The target is phosphoglycerate mutase from Bacillales: MLLLILRHGQTEADILNVHEGRADYEMTETGHKQAKKMAQYISSKFNPNVVISSTMTRTKQTTEHIVKSLSTQVVYDQRLVEWNNGVLAGLKREEALKRYPMPPNGRPLTEAIEEGESELAFRHRVEEAIYEILEQYKDSDQILIVSHGGTISHLLNILLGYSITGGMIFPTADLGLHCIEIKEDKKIVRFLNYSLERFQ

The starting nanobody, numbered sequentially along its chain, is: EVQLVESGGGLVKPGGSLRLSCAASGFTIRDYVMAWFRQAPGKEREFVSAIFTDGDTYYADSVKGRFTISRDNAKNSLYLQMNSLRAEDTAVYYCAAFLAFGYGFMVVYWGQGTLVTVSS

The two are predicted to dock like this:
Amino acid sequence: MLLLILRHGQTEADILNVHEGRADYEMTETGHKQAKKMAQYISSKFNPNVVISSTMTRTKQTTEHIVKSLSTQVVYDQRLVEWNNGVLAGLKREEALKRYPMPPNGRPLTEAIEEGESELAFRHRVEEAIYEILEQYKDSDQILIVSHGGTISHLLNILLGYSITGGMIFPTADLGLHCIEIKEDKKIVRFLNYSLERFQ
Amino acid sequence: EVQLVESGGGLVKPGGSLRLSCAASGFTIRDYVMAWFRQAPGKEREFVSAIFTDGDTYYADSVKGRFTISRDNAKNSLYLQMNSLRAEDTAVYYCAAFLAFGYGFMVVYWGQGTLVTVSS
Repeated sequence: MLLLILRHGQTEADILNVHEGRADYEMTETGHKQAKKMAQYISSKFNPNVVISSTMTRTKQTTEHIVKSLSTQVVYDQRLVEWNNGVLAGLKREEALKRYPMPPNGRPLTEAIEEGESELAFRHRVEEAIYEILEQYKDSDQILIVSHGGTISHLLNILLGYSITGGMIFPTADLGLHCIEIKEDKKIVRFLNYSLERFQ
Repeated sequence: EVQLVESGGGLVKPGGSLRLSCAASGFTIRDYVMAWFRQAPGKEREFVSAIFTDGDTYYADSVKGRFTISRDNAKNSLYLQMNSLRAEDTAVYYCAAFLAFGYGFMVVYWGQGTLVTVSS
């Protein structure tokens, strides 16, 4: 089985310098152009049997570009949405730093920012999602997951066997693509964070 | 192996000036949001100033106009110029490096701190 994991394209939050998370900003025109190119790449190199997308607008828009050239099933899974950053969502950098300054020792894994979710709760829902996806689609040749930077970092930690306390961070570029091959009880990292614009 | 080391703290009279430095080793500060925090005795650590990778700077209201944050990526160092110092600026000052994500910030490294005492 090939497991493809894709981050959505550039959003208006990136242009506005606001915290995104659960704030549901749309992709920019640049984001749409990049998503179209990545969709062409995926259709030329891969053949996903199912596309499983986060329910946020930016991932739905990315997924729409991918499925235009693919006759495949699309499933939306709200457990794949980005980290719930609570009161930070939609705030400009200055307002966020002024009103909700970073805690000096970080947050304990069990504590959430106001109106948000803890890191432990976040990882738990991502673990439930990926374990159920892998079981439900165990006979599929290729799965494509479309999600967000924080969620993808936890997906990779889970798939590669890192604990929540392991301190591993896997950054993903806009439209960055990861490919992990799963064979019985082996996982083969084919590539991480592939971006079409980075190498051309 | 990774360290942030603050220096330049000390005793200064009200109205005086002081420049704090933070030298980074084991990583390159260019790719991080760099910040200063401070902690007065018996109080929680509070935000002072940050400088982002794009060069944008931010200040707490209590220090705006008196303090200036700057970075030198070539020297791998962060600075805080502190002018018109007051007794309420007395604290241990900490250098910090963190990553900015769309959903928030993650503090990656802390320094050990340098004491600033503003006293007559």

Every structure and outcome here comes from a computational prediction, and none has been measured in an experiment.

## Round 1: F98D

In the model, does F98D tighten or loosen the complex? It loosens it greatly, so the starting design stays. Phe98, in the binder's CDR3 loop, only grazes the target's Met102, yet with aspartate there the binder cannot be placed reliably. So light a contact hardly explains the loss, though the ring may help support the loop.

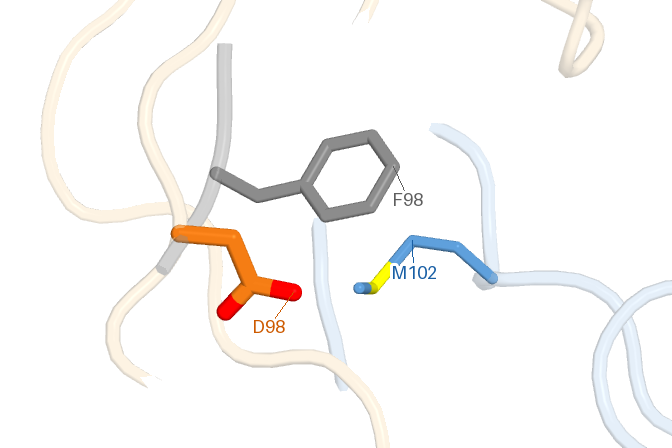
F98D beside target Met102, with the old side chain in gray, the new one in orange and the target's residues in blue. In every panel, a dashed line is a polar contact in that particular model; the text counts only contacts that most of the models share.

## Round 2: F52L

Does F52L improve the fit with the target? No, predicted binding is far worse, and the swap is dropped. Phe52 in CDR2 rests against the target's Arg93 and Leu97, while the leucine variant has no dependable pose. Leucine is also hydrophobic, so this patch probably needs the size or flat face of the ring.

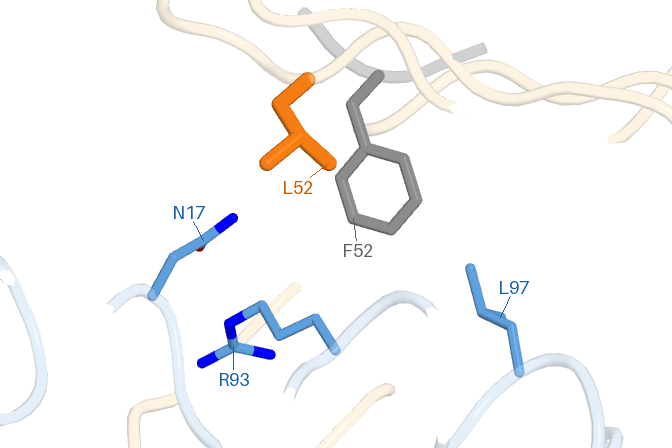
F52L with target Asn17, Arg93 and Leu97.

## Round 3: Y58W, F101E and G104W

After Y58W, F101E and G104W, does the nanobody bind more or less avidly? Less avidly, the model suggests, so none is kept.

Before the swaps, binder Tyr58 lies against target Arg93, Glu94 and Leu97, Phe101 meets target Ile169, and Gly104 brushes target His19 and Leu88. Afterward, the pose is too uncertain to read. A charge beside a hydrophobic residue or the bulk of either tryptophan could be responsible.

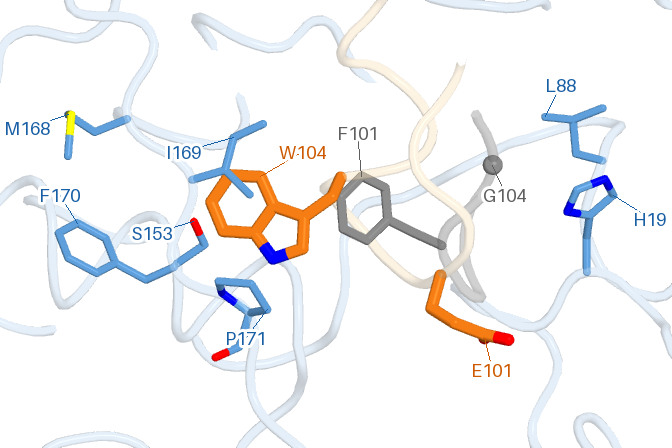
G104W and F101E laid onto the earlier design's pose, near target His19, Leu88 and Ile169.

## Round 4: G102D

Does G102D make the modelled complex tighter or looser? Tighter, and this variant becomes the best design so far.

Gly102 in CDR3 forms a backbone-to-backbone hydrogen bond with the target's Glu20. Aspartate keeps that bond, nestles against Glu20 and adds a salt bridge to target Arg7. It also brings a negative charge close to the target's acidic Glu20 and Glu82, but the new contacts appear to outweigh the repulsion.

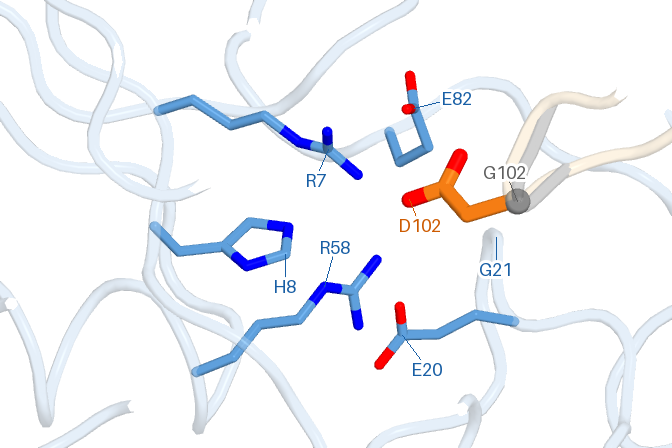
G102D among target Arg7, Glu20 and Glu82.

## Round 5: D56G, F101Y and F105G

Do D56G, F101Y and F105G make the surfaces more complementary? No, computed binding falls steeply, and all three are discarded.

Binder Asp56 has no lasting contact at this stage, but Phe101 leans on target Ile169, and Phe105 on target His19, Arg93 and Leu97. The variant yields no trustworthy pose. Disturbing the two rings is a plausible cause, although this round cannot divide the blame.

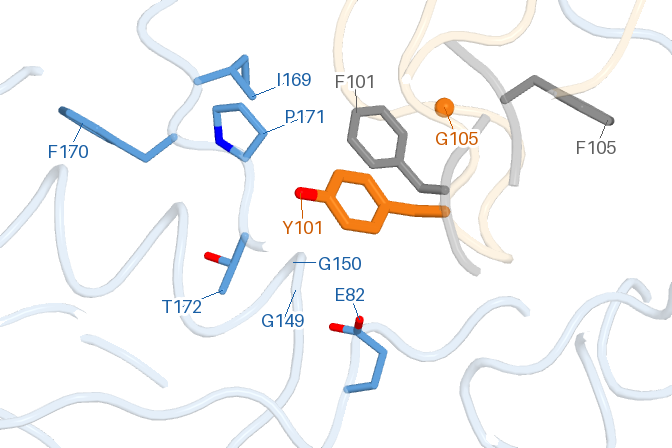
F101Y and F105G, with target residues including Glu82, Gly150 and Ile169.

## Round 6: A100D

With A100D, is the target held more or less firmly? More firmly, by prediction, so A100D joins G102D in the best design so far.

Ala100 in CDR3 has no consistent partner, whereas aspartate settles against the target's Arg93 and forms a salt bridge with it. The backbone of binder Phe101 gains a hydrogen bond to the same arginine, while Asp102 loses its packing against target Glu20. Pairing another of the target's positive charges seems worth that cost.

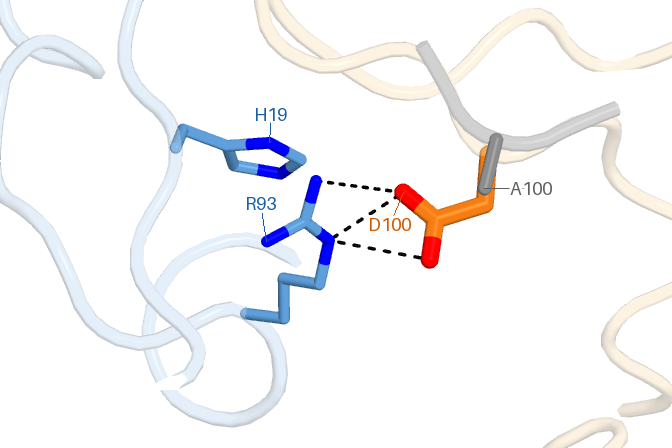
A100D beside target His19 and Arg93.

## Round 7: D54N, V107S and V108S

Do D54N, V107S and V108S tighten or loosen the computed complex? They tighten it, and all three are carried into the best design so far.

Binder position 54 has no stable contact before or after, and position 107 goes from resting on target Met102 to skimming it. Unlike the valine it replaces, Ser108 sits against Met102 and hydrogen-bonds to the backbone of target Pro103. Elsewhere, Phe52 picks up target Glu94, Phe98 settles onto Met102, and Asp100 gains a hydrogen bond to target His19. Binder Arg45, Tyr103 and Phe105 give up some packing.

A small hydroxyl side chain may suit the exposed backbone of this target loop, but no swap can take the credit alone.

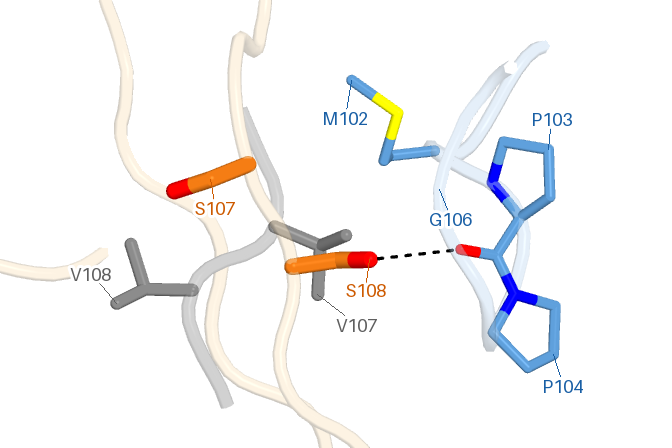
V108S and V107S along target Met102, Pro103 and Pro104.

## Round 8: Y58F, Y59R and L99P

Is the interface better matched with Y58F, Y59R and L99P? No, predicted binding is much worse, and the set is rejected.

Phe58 meets target Glu94 just as the tyrosine does, and binder position 59 stays unengaged. Pro99 loses leucine's faint touch on target Ile169. The pose shifts, breaking the hydrogen bonds from Asp100 and Phe101 to target His19 and Arg93 and separating Phe52 from target Leu97. Proline's restricted backbone might distort CDR3, though the other swaps could contribute.

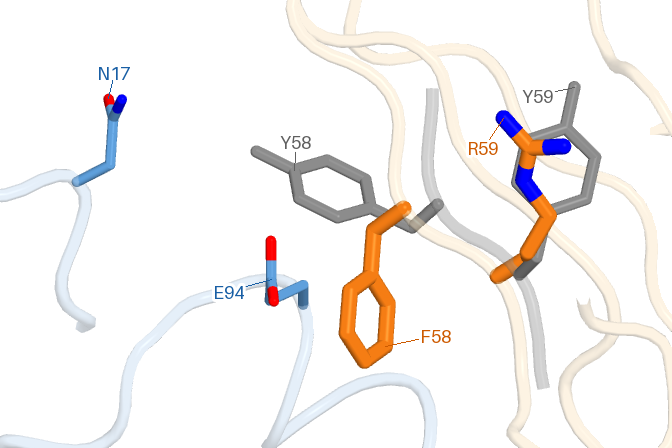
Y58F and Y59R with target Asn17 and Glu94.

## Round 9: F105G

After F105G alone, is binding more or less avid? Less avid in the model, so Phe105 stays.

Its ring lies against the target's His19, Ala96 and Leu97, which glycine has no side chain to cover. The binder shifts, and Gly105 makes a backbone hydrogen bond with target Arg107, while the hydrogen bonds to target His19 and Arg93 disappear. The new contacts apparently cannot replace the ring's hydrophobic packing.

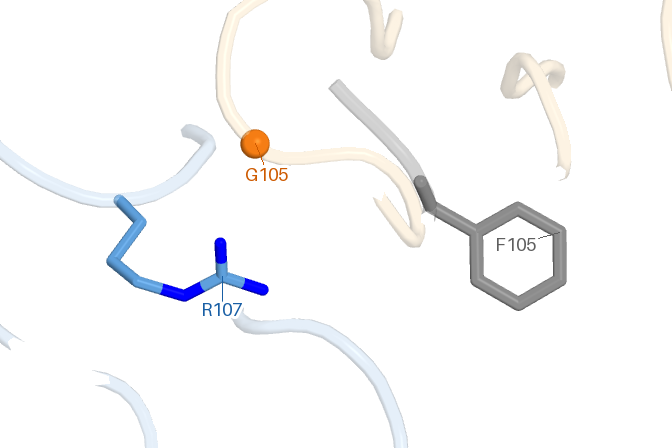
F105G near target Arg107, with the old binder laid onto the new pose.

## Round 10: S107R

Does S107R tighten or loosen the predicted complex? It loosens it sharply, and serine is retained.

Binder Ser107 makes only glancing contact with target Met102, while arginine reaches target Glu119 for a salt bridge. Other CDR3 contacts rearrange: Asp102 trades its salt bridge with target Arg7 for one with Arg93, and Asp100 and Phe101 lose their hydrogen bonds to the target. The added charge pair probably comes at the expense of a more valuable network.

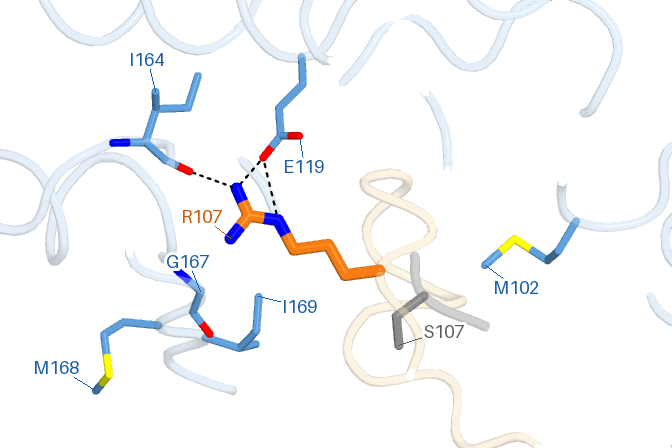
S107R with target Met102, Glu119 and Ile169.

## Round 11: F101G, F105I and S107L

Do F101G, F105I and S107L improve complementarity? No, modelled binding worsens, and none goes forward.

In the best design so far, Phe101 engages target Arg93 and Ile169, Phe105 covers target His19, Ala96 and Leu97, and Ser107 grazes target Met102. None of their replacements holds a persistent contact. Removing both rings is a likely explanation, but the swaps are not separated here.

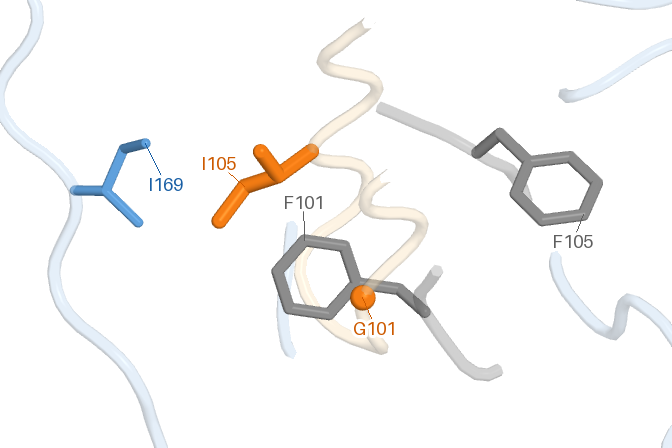
F105I and F101G near target Ile169, with the old binder laid onto the new pose.

## Round 12: D102Y

Does D102Y leave the nanobody gripping more or less strongly? Less strongly, according to the prediction, so Asp102 remains.

Aspartate's links to target Arg7 and Glu20 vanish as the binder adopts a different pose. There, tyrosine lies among the target's His19, Trp83, Leu88, Ala96 and Tyr100 and hydrogen-bonds to nearby backbone. These contacts look attractive, but they seem to be worth less than the arrangement built around a small acid.

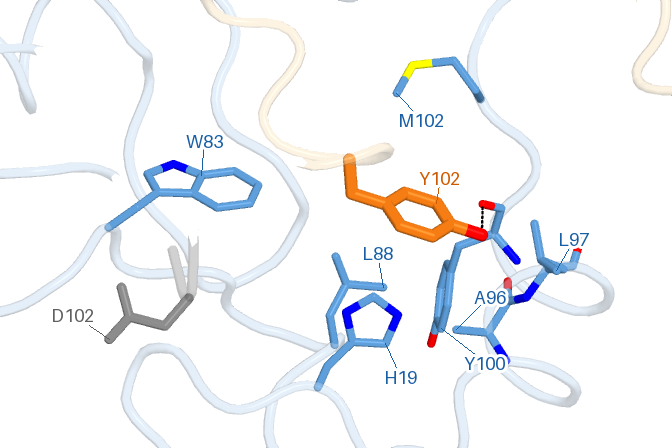
D102Y among target His19, Trp83, Leu88 and Tyr100, with the old binder laid onto the new pose.

## Round 13: D102E, G104L and S107Q

Is the modelled complex tighter or looser with D102E, G104L and S107Q? Far looser, and the swaps are set aside.

The binder docks differently. Glu102 keeps the negative charge but leaves target Arg7 and Glu20 for His19, Trp83 and Asn85. Leu104 loses glycine's light contact with target His19 and Leu88, and Gln107 brushes target Glu119, Ile164 and Ile169 in place of Met102. Each swap enlarges a residue, so the loop may no longer fit its former site.

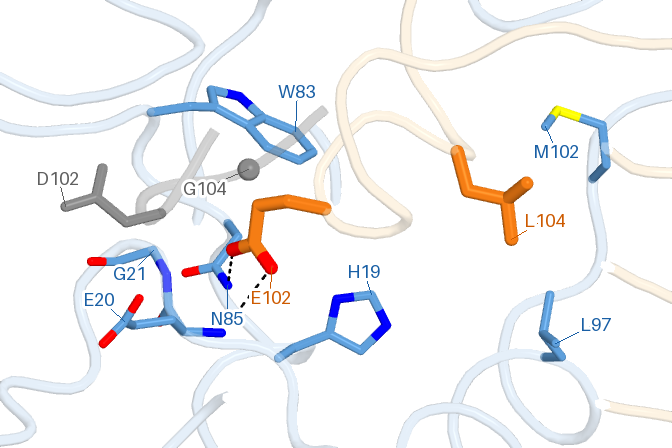
D102E and G104L near target His19, Trp83 and Asn85, with the old binder laid onto the new pose.

## Round 14: F101Y

Does F101Y by itself give a better fit? No, expected binding is far weaker, and Phe101 is kept.

Phenylalanine rests on target Ile169 while its backbone bonds to target Arg93. Tyrosine ends up in another pose, just touching target Trp83. The only chemical addition is a hydroxyl, which suggests that this spot has little tolerance for extra length or polarity at the ring's tip.

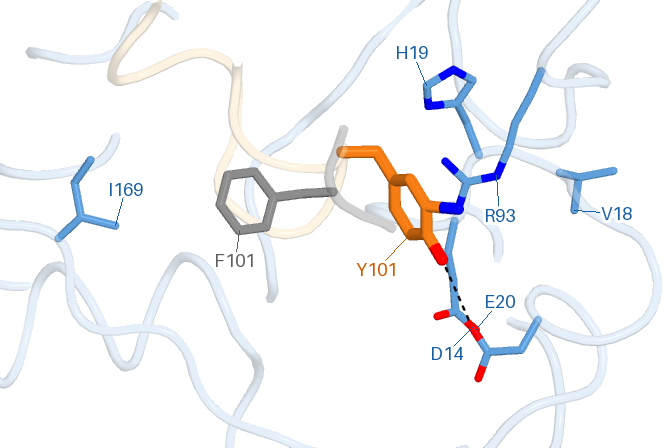
F101Y with target His19, Arg93 and Ile169.

## Round 15: Y103M

After Y103M, does the binder hold on more or less avidly? Much less avidly, the model indicates, so Tyr103 stays.

Tyrosine fits against the target's Glu82, Trp83, Gly149 and Gly150, and its backbone hydrogen-bonds to target Asn85. Methionine retains only Trp83 and Gly150, and binder Asp100 and Phe101 lose their hydrogen bonds too. A slim, flexible chain probably cannot fill this site or brace the loop as the ring does.

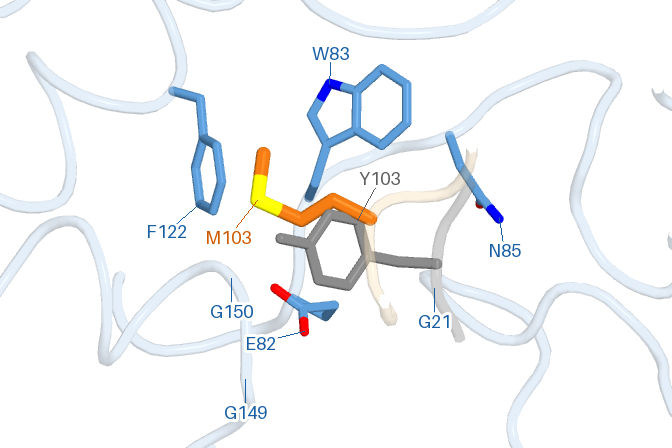
Y103M among target Glu82, Trp83, Asn85, Gly149 and Gly150.

## Round 16: L99H

Does L99H tighten or loosen the complex in the model? It loosens it, and the swap is not kept.

Binder Leu99 scarcely reaches target Ile169, and histidine finds no regular partner. However, the hydrogen bonds from binder Asp100, Phe101 and Asp102 to target His19, Arg93 and Glu20 are all lost. Leucine may matter mainly for positioning its neighbors.

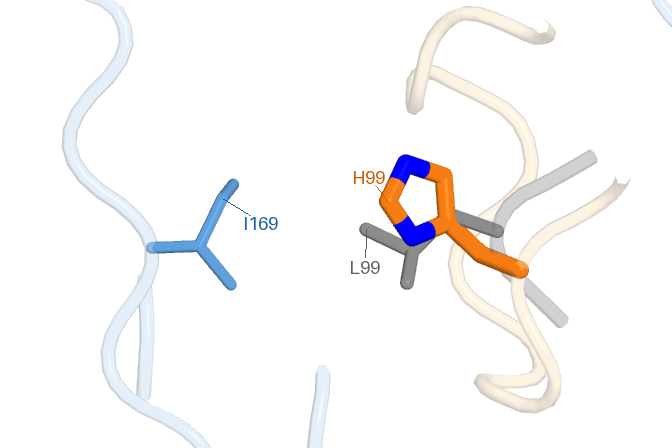
L99H beside target Ile169.

## What this target wants

The best design overall comes from round 7 and carries D54N, A100D, G102D, V107S and V108S. It is predicted to bind far better than the start, with moderate confidence in the modelled interface.

Its sequence is: EVQLVESGGGLVKPGGSLRLSCAASGFTIRDYVMAWFRQAPGKEREFVSAIFTNGDTYYADSVKGRFTISRDNAKNSLYLQMNSLRAEDTAVYYCAAFLDFDYGFMSSYWGQGTLVTVSS

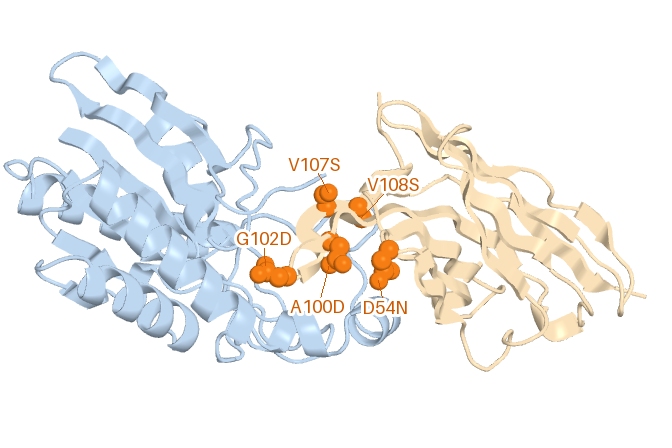
The whole final complex, with the target in pale blue, the binder in pale orange and the side chains that differ from the start as orange spheres.

The predictions favor a CDR3 that mixes short acids with aromatic rings. Binder Asp100 and Asp102 pair with target Arg93 and Arg7, and each helps as a single swap. Phe101 suits target Ile169, Tyr103 fills the site around target Trp83, and Phe105 covers target His19, Ala96 and Leu97.

Around that core, the model prefers phenylalanine at binder positions 52 and 98, both of which meet target Leu97, and leucine at 99. Framework Phe37, Phe47 and Trp110 add contacts but are never varied. Serines at 107 and 108, near target Met102, are favored as part of a group with Asn54.

The predictions argue against shrinking the CDR rings at 52, 98, 103 and 105, adding a hydroxyl at 101, or placing tyrosine at 102 or arginine at 107. Even a new salt bridge can be a poor trade when it disrupts the bonds made by binder residues 100 to 102.